Interviewer: Which surface of the target does this antibody Fv cover?

Designer: The target is the phosphocarrier protein HPr from Silvimonas. The Fv lies across exposed strands, their neighboring loops and the end of a helix. All structures and binding outcomes here are computational estimates, and none has been measured.

Interviewer: The target sequence is: MHSETFVFTDEAGLHTRPAASLVQLARTLKAEILLQRAGKSAPATNLIKLMGLGIVQGDEVTILAEGEDAADAVRQVRELFGVTHG

The starting design is: VH: QVQLVQSGAEVVKPGASVKVSCKASGYTDGDYADHWVRQAPGQGLEWIGSIRLSNGNTNYAQKFQGRATLTVDTSISTAYMELSRLRSDDTAVYYCTRRNLDSDYGLSVWGKGTTVTVSS VL: DIVMTQTPLSLSVTPGQPASISCKSSQSLLISDDLTRLSWYLQKPGQSPQSLIYKVSDRFSGVPDRFSGSGSGTDFTLKISRVEAEDVGVYYCGQTRQMRVTFGSGTKVEIK

Here is the predicted structure of the unmutated complex.
Amino acid sequence: MHSETFVFTDEAGLHTRPAASLVQLARTLKAEILLQRAGKSAPATNLIKLMGLGIVQGDEVTILAEGEDAADAVRQVRELFGVTHG
Amino acid sequence: QVQLVQSGAEVVKPGASVKVSCKASGYTDGDYADHWVRQAPGQGLEWIGSIRLSNGNTNYAQKFQGRATLTVDTSISTAYMELSRLRSDDTAVYYCTRRNLDSDYGLSVWGKGTTVTVSS
Amino acid sequence: DIVMTQTPLSLSVTPGQPASISCKSSQSLLISDDLTRLSWYLQKPGQSPQSLIYKVSDRFSGVPDRFSGSGSGTDFTLKISRVEAEDVGVYYCGQTRQMRVTFGSGTKVEIK
């Protein structure tokens, strides 16, 4: 299990467009990916449950990954949301 | 209605291979993994491995690494489990079961099982 | 691999009496406050396994409310408040915390 927590920065929150982008990415990854907010989690491949997390700007969001290449999967999800580690 | 339909019983000789099929119907779009579990006579459930349908990624129990091969043919909604170099202690009922990775249900749907008998 | 330890290995129960099955995992199955990946399955005589409970305590549709699951972290319990003849079979706990699924050894429940 690999995890990383970050502060969500998009002014519109995790709305349909970025949520759909995450779904597309997650379906190509070897690891199972979950997003977590306020103690609730959603599979990164489930658009409806992702939207149901209610992520808004300023929220702490945790990326959870399990399986082969979990660390790389976390990195790719962070990069999708414009958060890079230099 | 969600169903997994497995191929019929097999009788095979030691040293041979067997390939069991599992056809899925009634499923909606989603991210799934097909799991294979066997049960020898009078014994418990033994996990063999899994295959993620979206990317073909496989995981195997250490005991089956190098002997089991899981594949999918998404055009006909069918998963396959091949087990090679069969021994008498591979005699078991082989189940396919499906996990919806978009949900929290675990192994929610099970096939009826395929009996594989290894005898000389 | 996460080792799942079930006790007891068998139960002989008078009809209408309660039954309780313990399952312990070698590692926590907790993922988040609302998600612990512990499931219970029943295999009736001559049948394939069927799913009873997911997320520790959530019953699948059609599962009678005499079945209840509880526990947290590494310790889990399945209870049947009043055992009926149709409840006979082998009960398994299983974890999907990892991609590599593991099961308990099973608990055979029978009517005496």

HC and LC mark the binder's heavy and light chains, each numbered sequentially. Each candidate is built on and compared with the template, the best design so far. What does LC L35I do?

Designer: This CDR-L1 leucine grazes target L34 and S41. With isoleucine, computed binding goes down. The candidate has no reliable modelled pose, so contacts cannot say why.

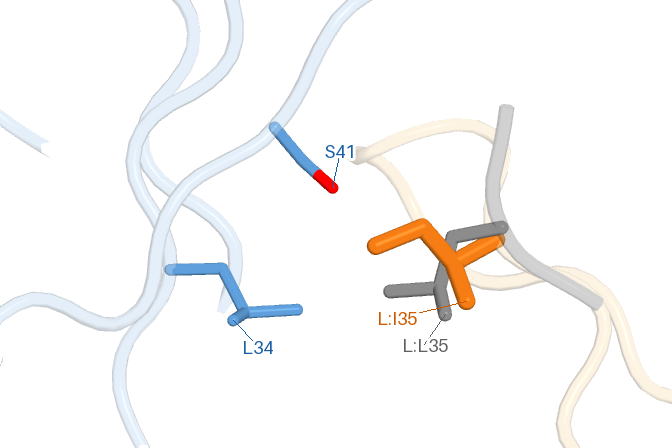
LC L35I is overlaid on the earlier pose near target L34 and S41, with the old side chain gray, the new one orange and target residues blue. Each close-up shows one of several predicted models, with close polar atoms joined by dashes; the text goes by what most predictions agree on, which may be fewer bonds.

Interviewer: What about HC D102N with LC L35E?

Designer: HC D102, in CDR-H3, forms a salt bridge with target R27 and hydrogen bonds with target T45 and N46, while LC L35 makes only glancing contact. Predicted affinity decreases. The pose is uncertain, and neither change can be singled out.

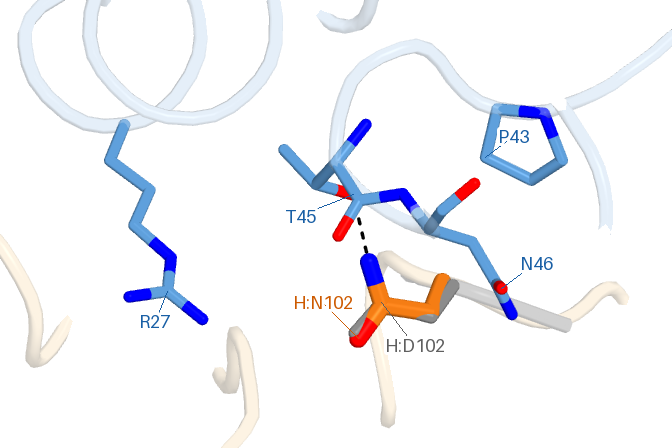
HC D102N is shown with target R27, P43, T45 and N46.

Interviewer: And LC S32A?

Designer: This CDR-L1 serine rests against target Q36 and hydrogen bonds to target S41. Computed binding goes up sharply, making this the template. Alanine makes little contact itself, but LC D33 gains hydrogen bonds to target Q36 as LC I31 loses its own. Removing the hydroxyl may let the loop settle more favorably.

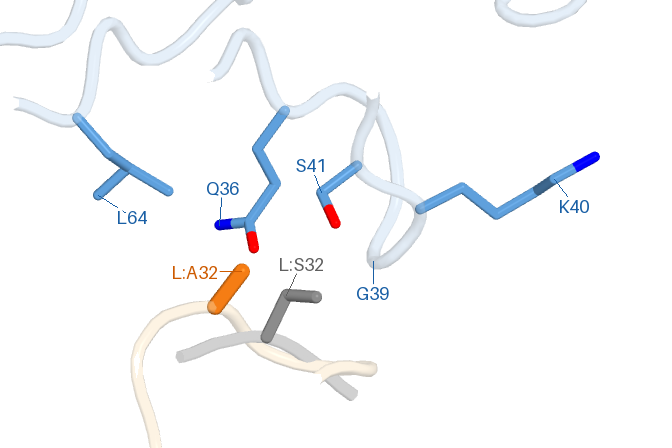
LC S32A is shown with target Q36, S41 and L64.

Interviewer: How do LC D33N and LC L35N fare together?

Designer: The aspartate bonds to target Q36 through both backbone and side chain, and the leucine skims target L34 and S41. Predicted affinity is about the same, so the template stays. LC N33 keeps the backbone bond but not the other, which suggests that the side-chain bond is dispensable here.

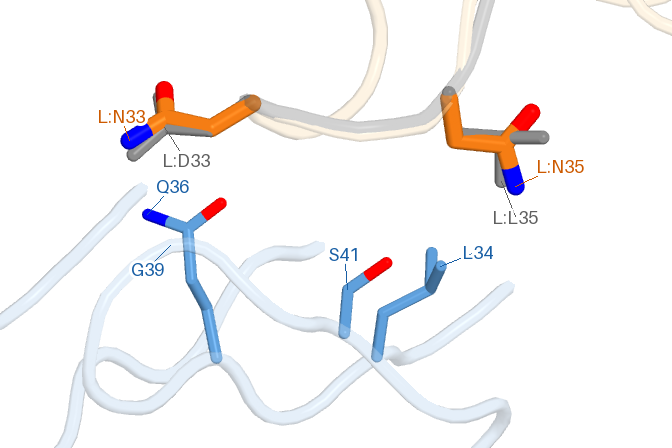
LC D33N and LC L35N appear with target L34, Q36, G39 and S41.

Interviewer: What happens with HC G30Q?

Designer: This CDR-H1 glycine just brushes target R27. Computed binding holds steady, and the change is not kept. Glutamine adds length without making any firmer contact.

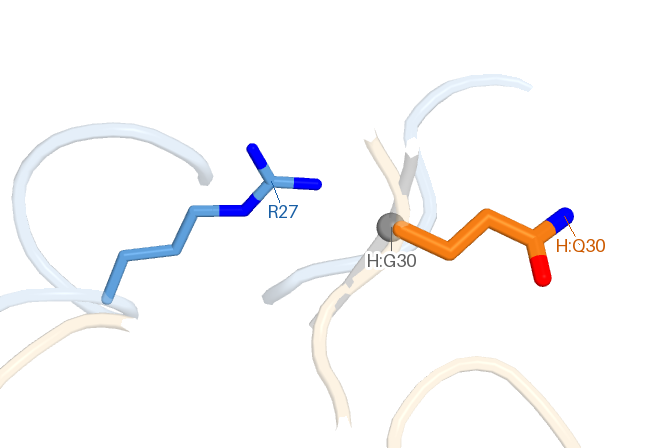
HC G30Q is shown beside target R27.

Interviewer: And LC D34I?

Designer: This CDR-L1 aspartate lies against target K40 and hydrogen bonds to the backbone and side chain of target S41. The change is predicted to weaken binding greatly. Isoleucine still fits against that stretch, but its side chain cannot hydrogen bond, and LC D33 also loses its bonds to target Q36. Nonpolar contact seems a poor substitute.

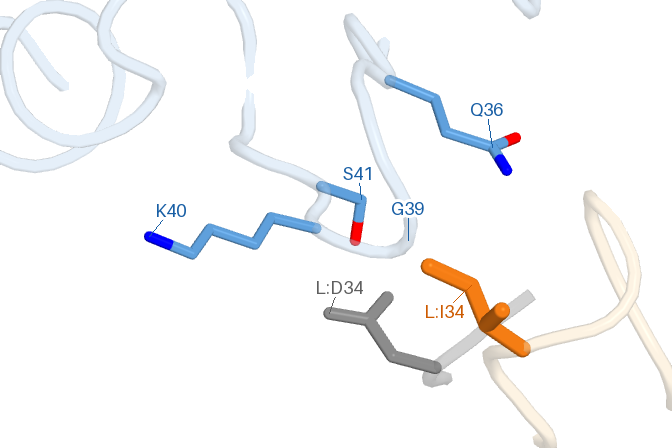
LC D34I is shown with target Q36, G39, K40 and S41.

Interviewer: What about HC Y105D with LC D34E?

Designer: The CDR-H3 tyrosine has no lasting target contact, while the aspartate holds target S41. The pair underperforms badly in silico. Neither new residue engages steadily, HC R52 and S54 lose their bonds to the target backbone, and HC D104 approaches the like-charged target E32. Either change could contribute.

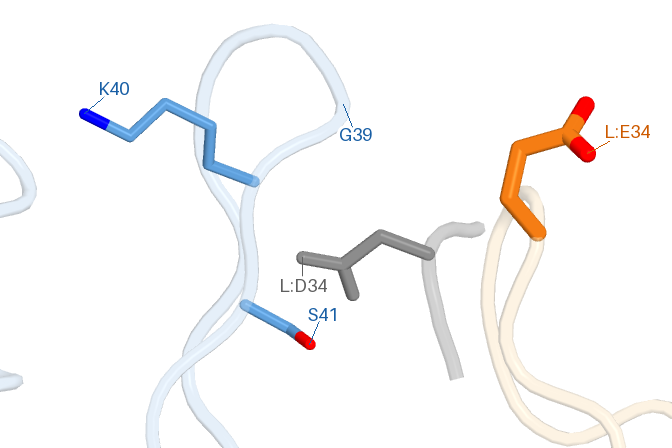
LC D34E is shown with target G39, K40 and S41.

Interviewer: And HC R52K with LC D33R?

Designer: HC R52, in CDR-H2, bonds to the backbone of target A26 and L29, and LC D33 bonds to target Q36. Predicted affinity decreases steeply. Lysine retains only the bond to target L29, and the new arginine touches target G39 but loses target Q36. Lysine's less extensive hydrogen bonding may matter, though the two effects cannot be separated.

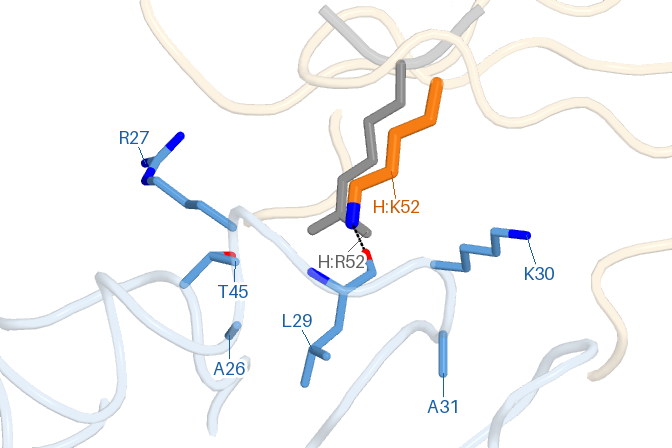
HC R52K is shown with target A26, L29 and A31.

Interviewer: What does LC D34E do alone?

Designer: It replaces the aspartate that contacts target K40 and S41, and is predicted to destabilize the complex severely. No dependable pose emerges. Since the charge is conserved, the site probably needs aspartate's shorter reach as well as its hydrogen bonding.

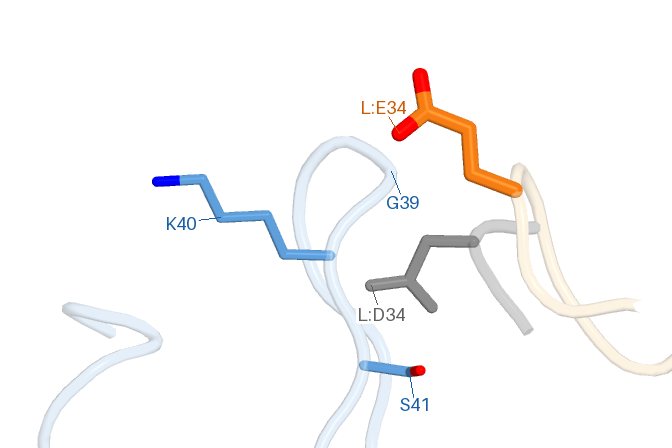
LC D34E appears near target G39, K40 and S41.

Interviewer: How about HC S103E?

Designer: This CDR-H3 serine scarcely reaches target K49. Computed binding is essentially unchanged, and the template stands. Glutamate does form a salt bridge with that lysine, but the cost of shedding water may cancel the benefit.

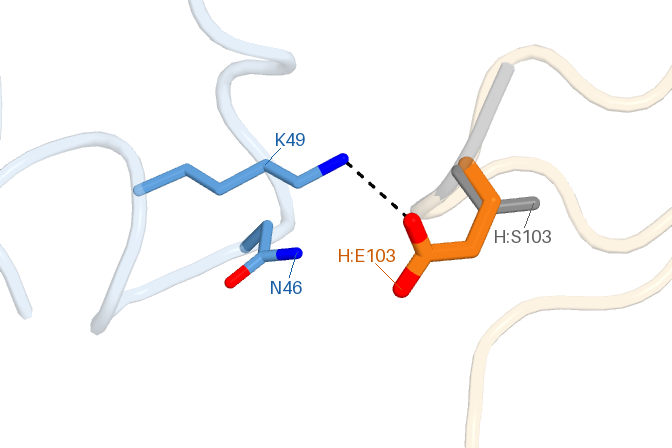
HC S103E is shown with target N46 and K49.

Interviewer: And LC L30M?

Designer: This CDR-L1 leucine has no persistent contact with the target. The candidate ties in silico and is set aside. Methionine makes no steady contact either, which probably explains the tie.

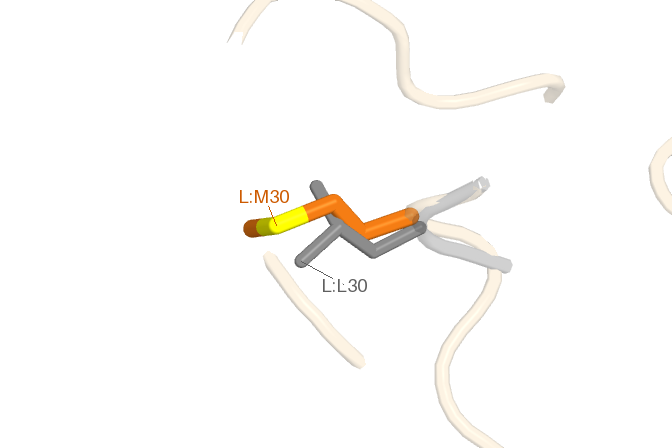
LC L30M is shown with no target residue close enough to draw.

Interviewer: What comes of HC L53N with LC D33E?

Designer: The CDR-H2 leucine has no regular target partner, while the aspartate contacts target Q36 and G39. Predicted affinity increases, and both changes enter the template. The asparagine stays unengaged and the glutamate repeats the aspartate's interactions, so the contacts do not explain the gain.

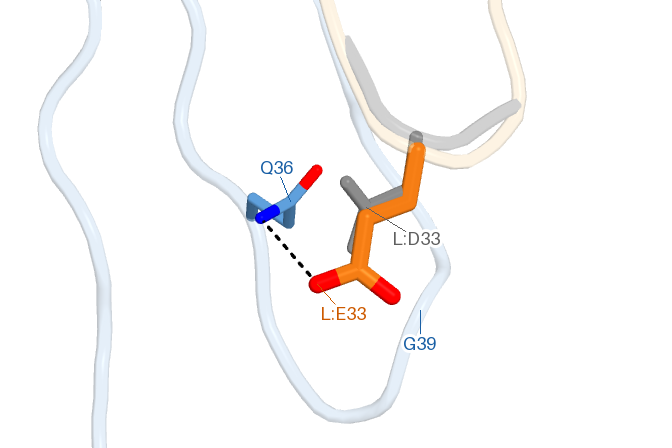
LC D33E is shown with target Q36 and G39.

Interviewer: And HC N55K with HC S103G?

Designer: HC N55, in CDR-H2, bonds to the backbone of target R27 and L29, and HC S103 grazes target P43 and K49. Computed binding goes down sharply. Lysine gives up those bonds and leans on target T28, and HC R52 and S54 lose bonds to target A26 and R27, respectively. Glycine keeps the serine's faint contacts. A disturbed CDR-H2 network is a plausible cause, though glycine's flexibility could contribute.

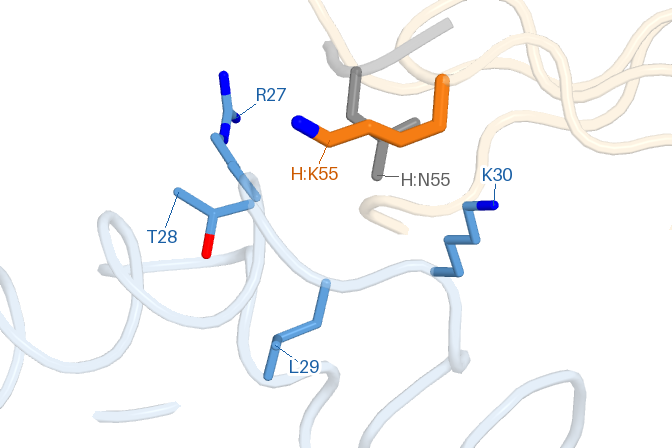
HC N55K is shown with target R27, T28, L29 and K30.

Interviewer: What about LC R97G?

Designer: This CDR-L3 arginine lies against target M1 and forms a salt bridge with target E66. The change is predicted to strengthen binding and joins the template. Glycine hardly meets target E66, but LC I31 shifts there from target L34, LC L35 settles against target L34, and HC L101 meets target E32. Removing a bulky side chain may let the surrounding loops fit more closely.

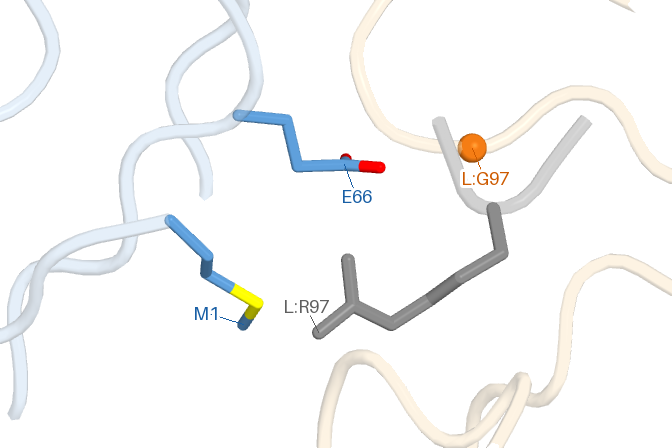
LC R97G is shown with target M1 and E66.

Interviewer: And HC L101W?

Designer: That CDR-H3 leucine now rests on target E32. Tryptophan underperforms in silico. It keeps the contact, but HC D102 loses its hydrogen bond to target T45 and LC L35 loses its packing against target L34. The larger ring may nudge other residues out of place.

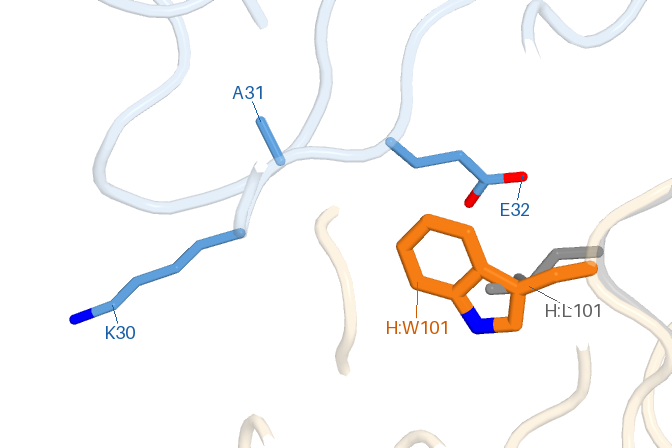
HC L101W is shown with target K30, A31 and E32.

Interviewer: What does the reversal HC N53L do?

Designer: The asparagine has no steady partner on the target. Predicted affinity stays level, so the template keeps it. Leucine is equally unengaged, suggesting that this choice matters little here.

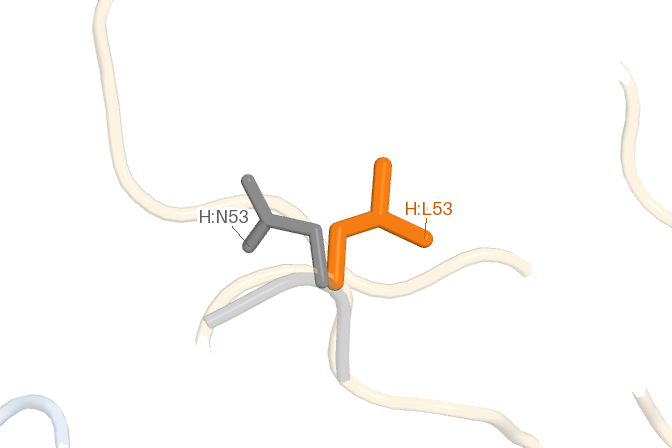
HC N53L is shown with no target residue close enough to draw.

Interviewer: And the reversal LC E33D?

Designer: The glutamate bonds to target Q36 and touches target G39. Computed binding is much the same, and glutamate stays. Aspartate makes matching contacts. Neither reversal alone undoes the pair's earlier gain on this template, so neither change can claim it.

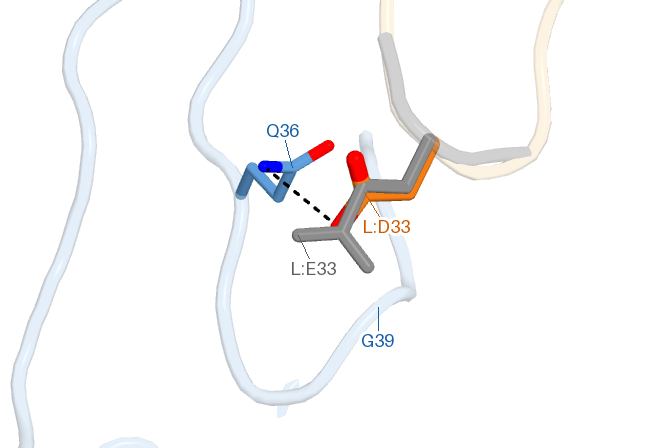
LC E33D is shown with target Q36 and G39.

Interviewer: How does LC L35Y fare?

Designer: The leucine sits against target L34. Tyrosine is predicted to weaken binding and is not kept. It contacts target L34 and S41, but LC E33 loses its side-chain bond to target Q36, and HC L101 no longer rests on target E32. The ring may crowd the loop.

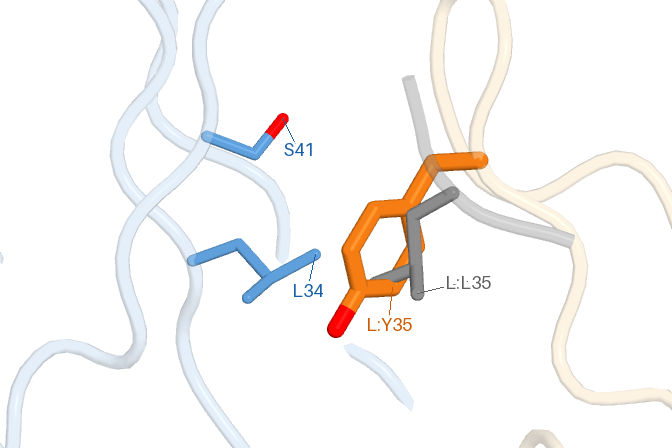
LC L35Y is shown with target L34 and S41.

Interviewer: Which design comes out best overall?

Designer: The one carrying HC L53N with LC S32A, D33E and R97G. It far outperforms the start in silico, and its interface is predicted with confidence. Its sequence is: VH: QVQLVQSGAEVVKPGASVKVSCKASGYTDGDYADHWVRQAPGQGLEWIGSIRNSNGNTNYAQKFQGRATLTVDTSISTAYMELSRLRSDDTAVYYCTRRNLDSDYGLSVWGKGTTVTVSS VL: DIVMTQTPLSLSVTPGQPASISCKSSQSLLIAEDLTRLSWYLQKPGQSPQSLIYKVSDRFSGVPDRFSGSGSGTDFTLKISRVEAEDVGVYYCGQTGQMRVTFGSGTKVEIK

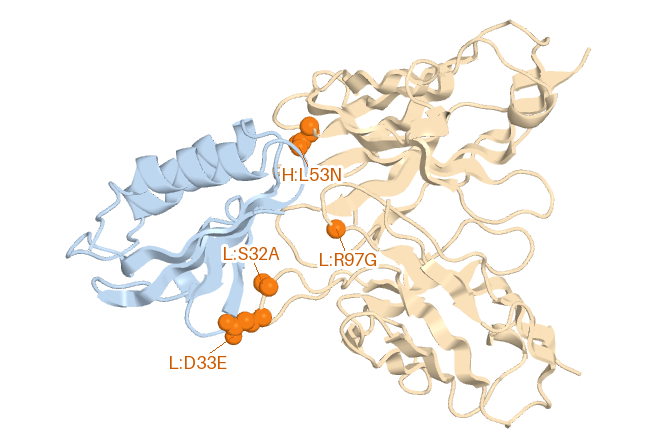
The final complex has the target in pale blue and the binder in pale orange, with side chains that differ from the start as orange spheres.

Interviewer: So what does this target want from a binder?

Designer: The predictions favor well-placed polar groups. The clearest case is aspartate at LC 34, bonding to target S41. At LC 33, either acidic residue suits target Q36, and asparagine appears tolerated. HC R52, S54 and N55 supply hydrogen bonds to the target backbone where the helix ends, and HC D102 bonds to target T45 and N46. HC R99 and LC R37 offer positive charge to target E32, while LC R37 and Q98 engage target E66, though no candidate varies those residues.

The predictions also favor small side chains, alanine at LC 32 and glycine at LC 97, and leucine over the aromatic rings tried at LC 35 and HC 101. They argue against isoleucine at LC 35, a longer or nonpolar residue at LC 34 and, less certainly, lysine at HC 52 or 55. A salt bridge alone is a poor guide: adding one to target K49 leaves computed binding level, while a change that removes one from target E66 raises it.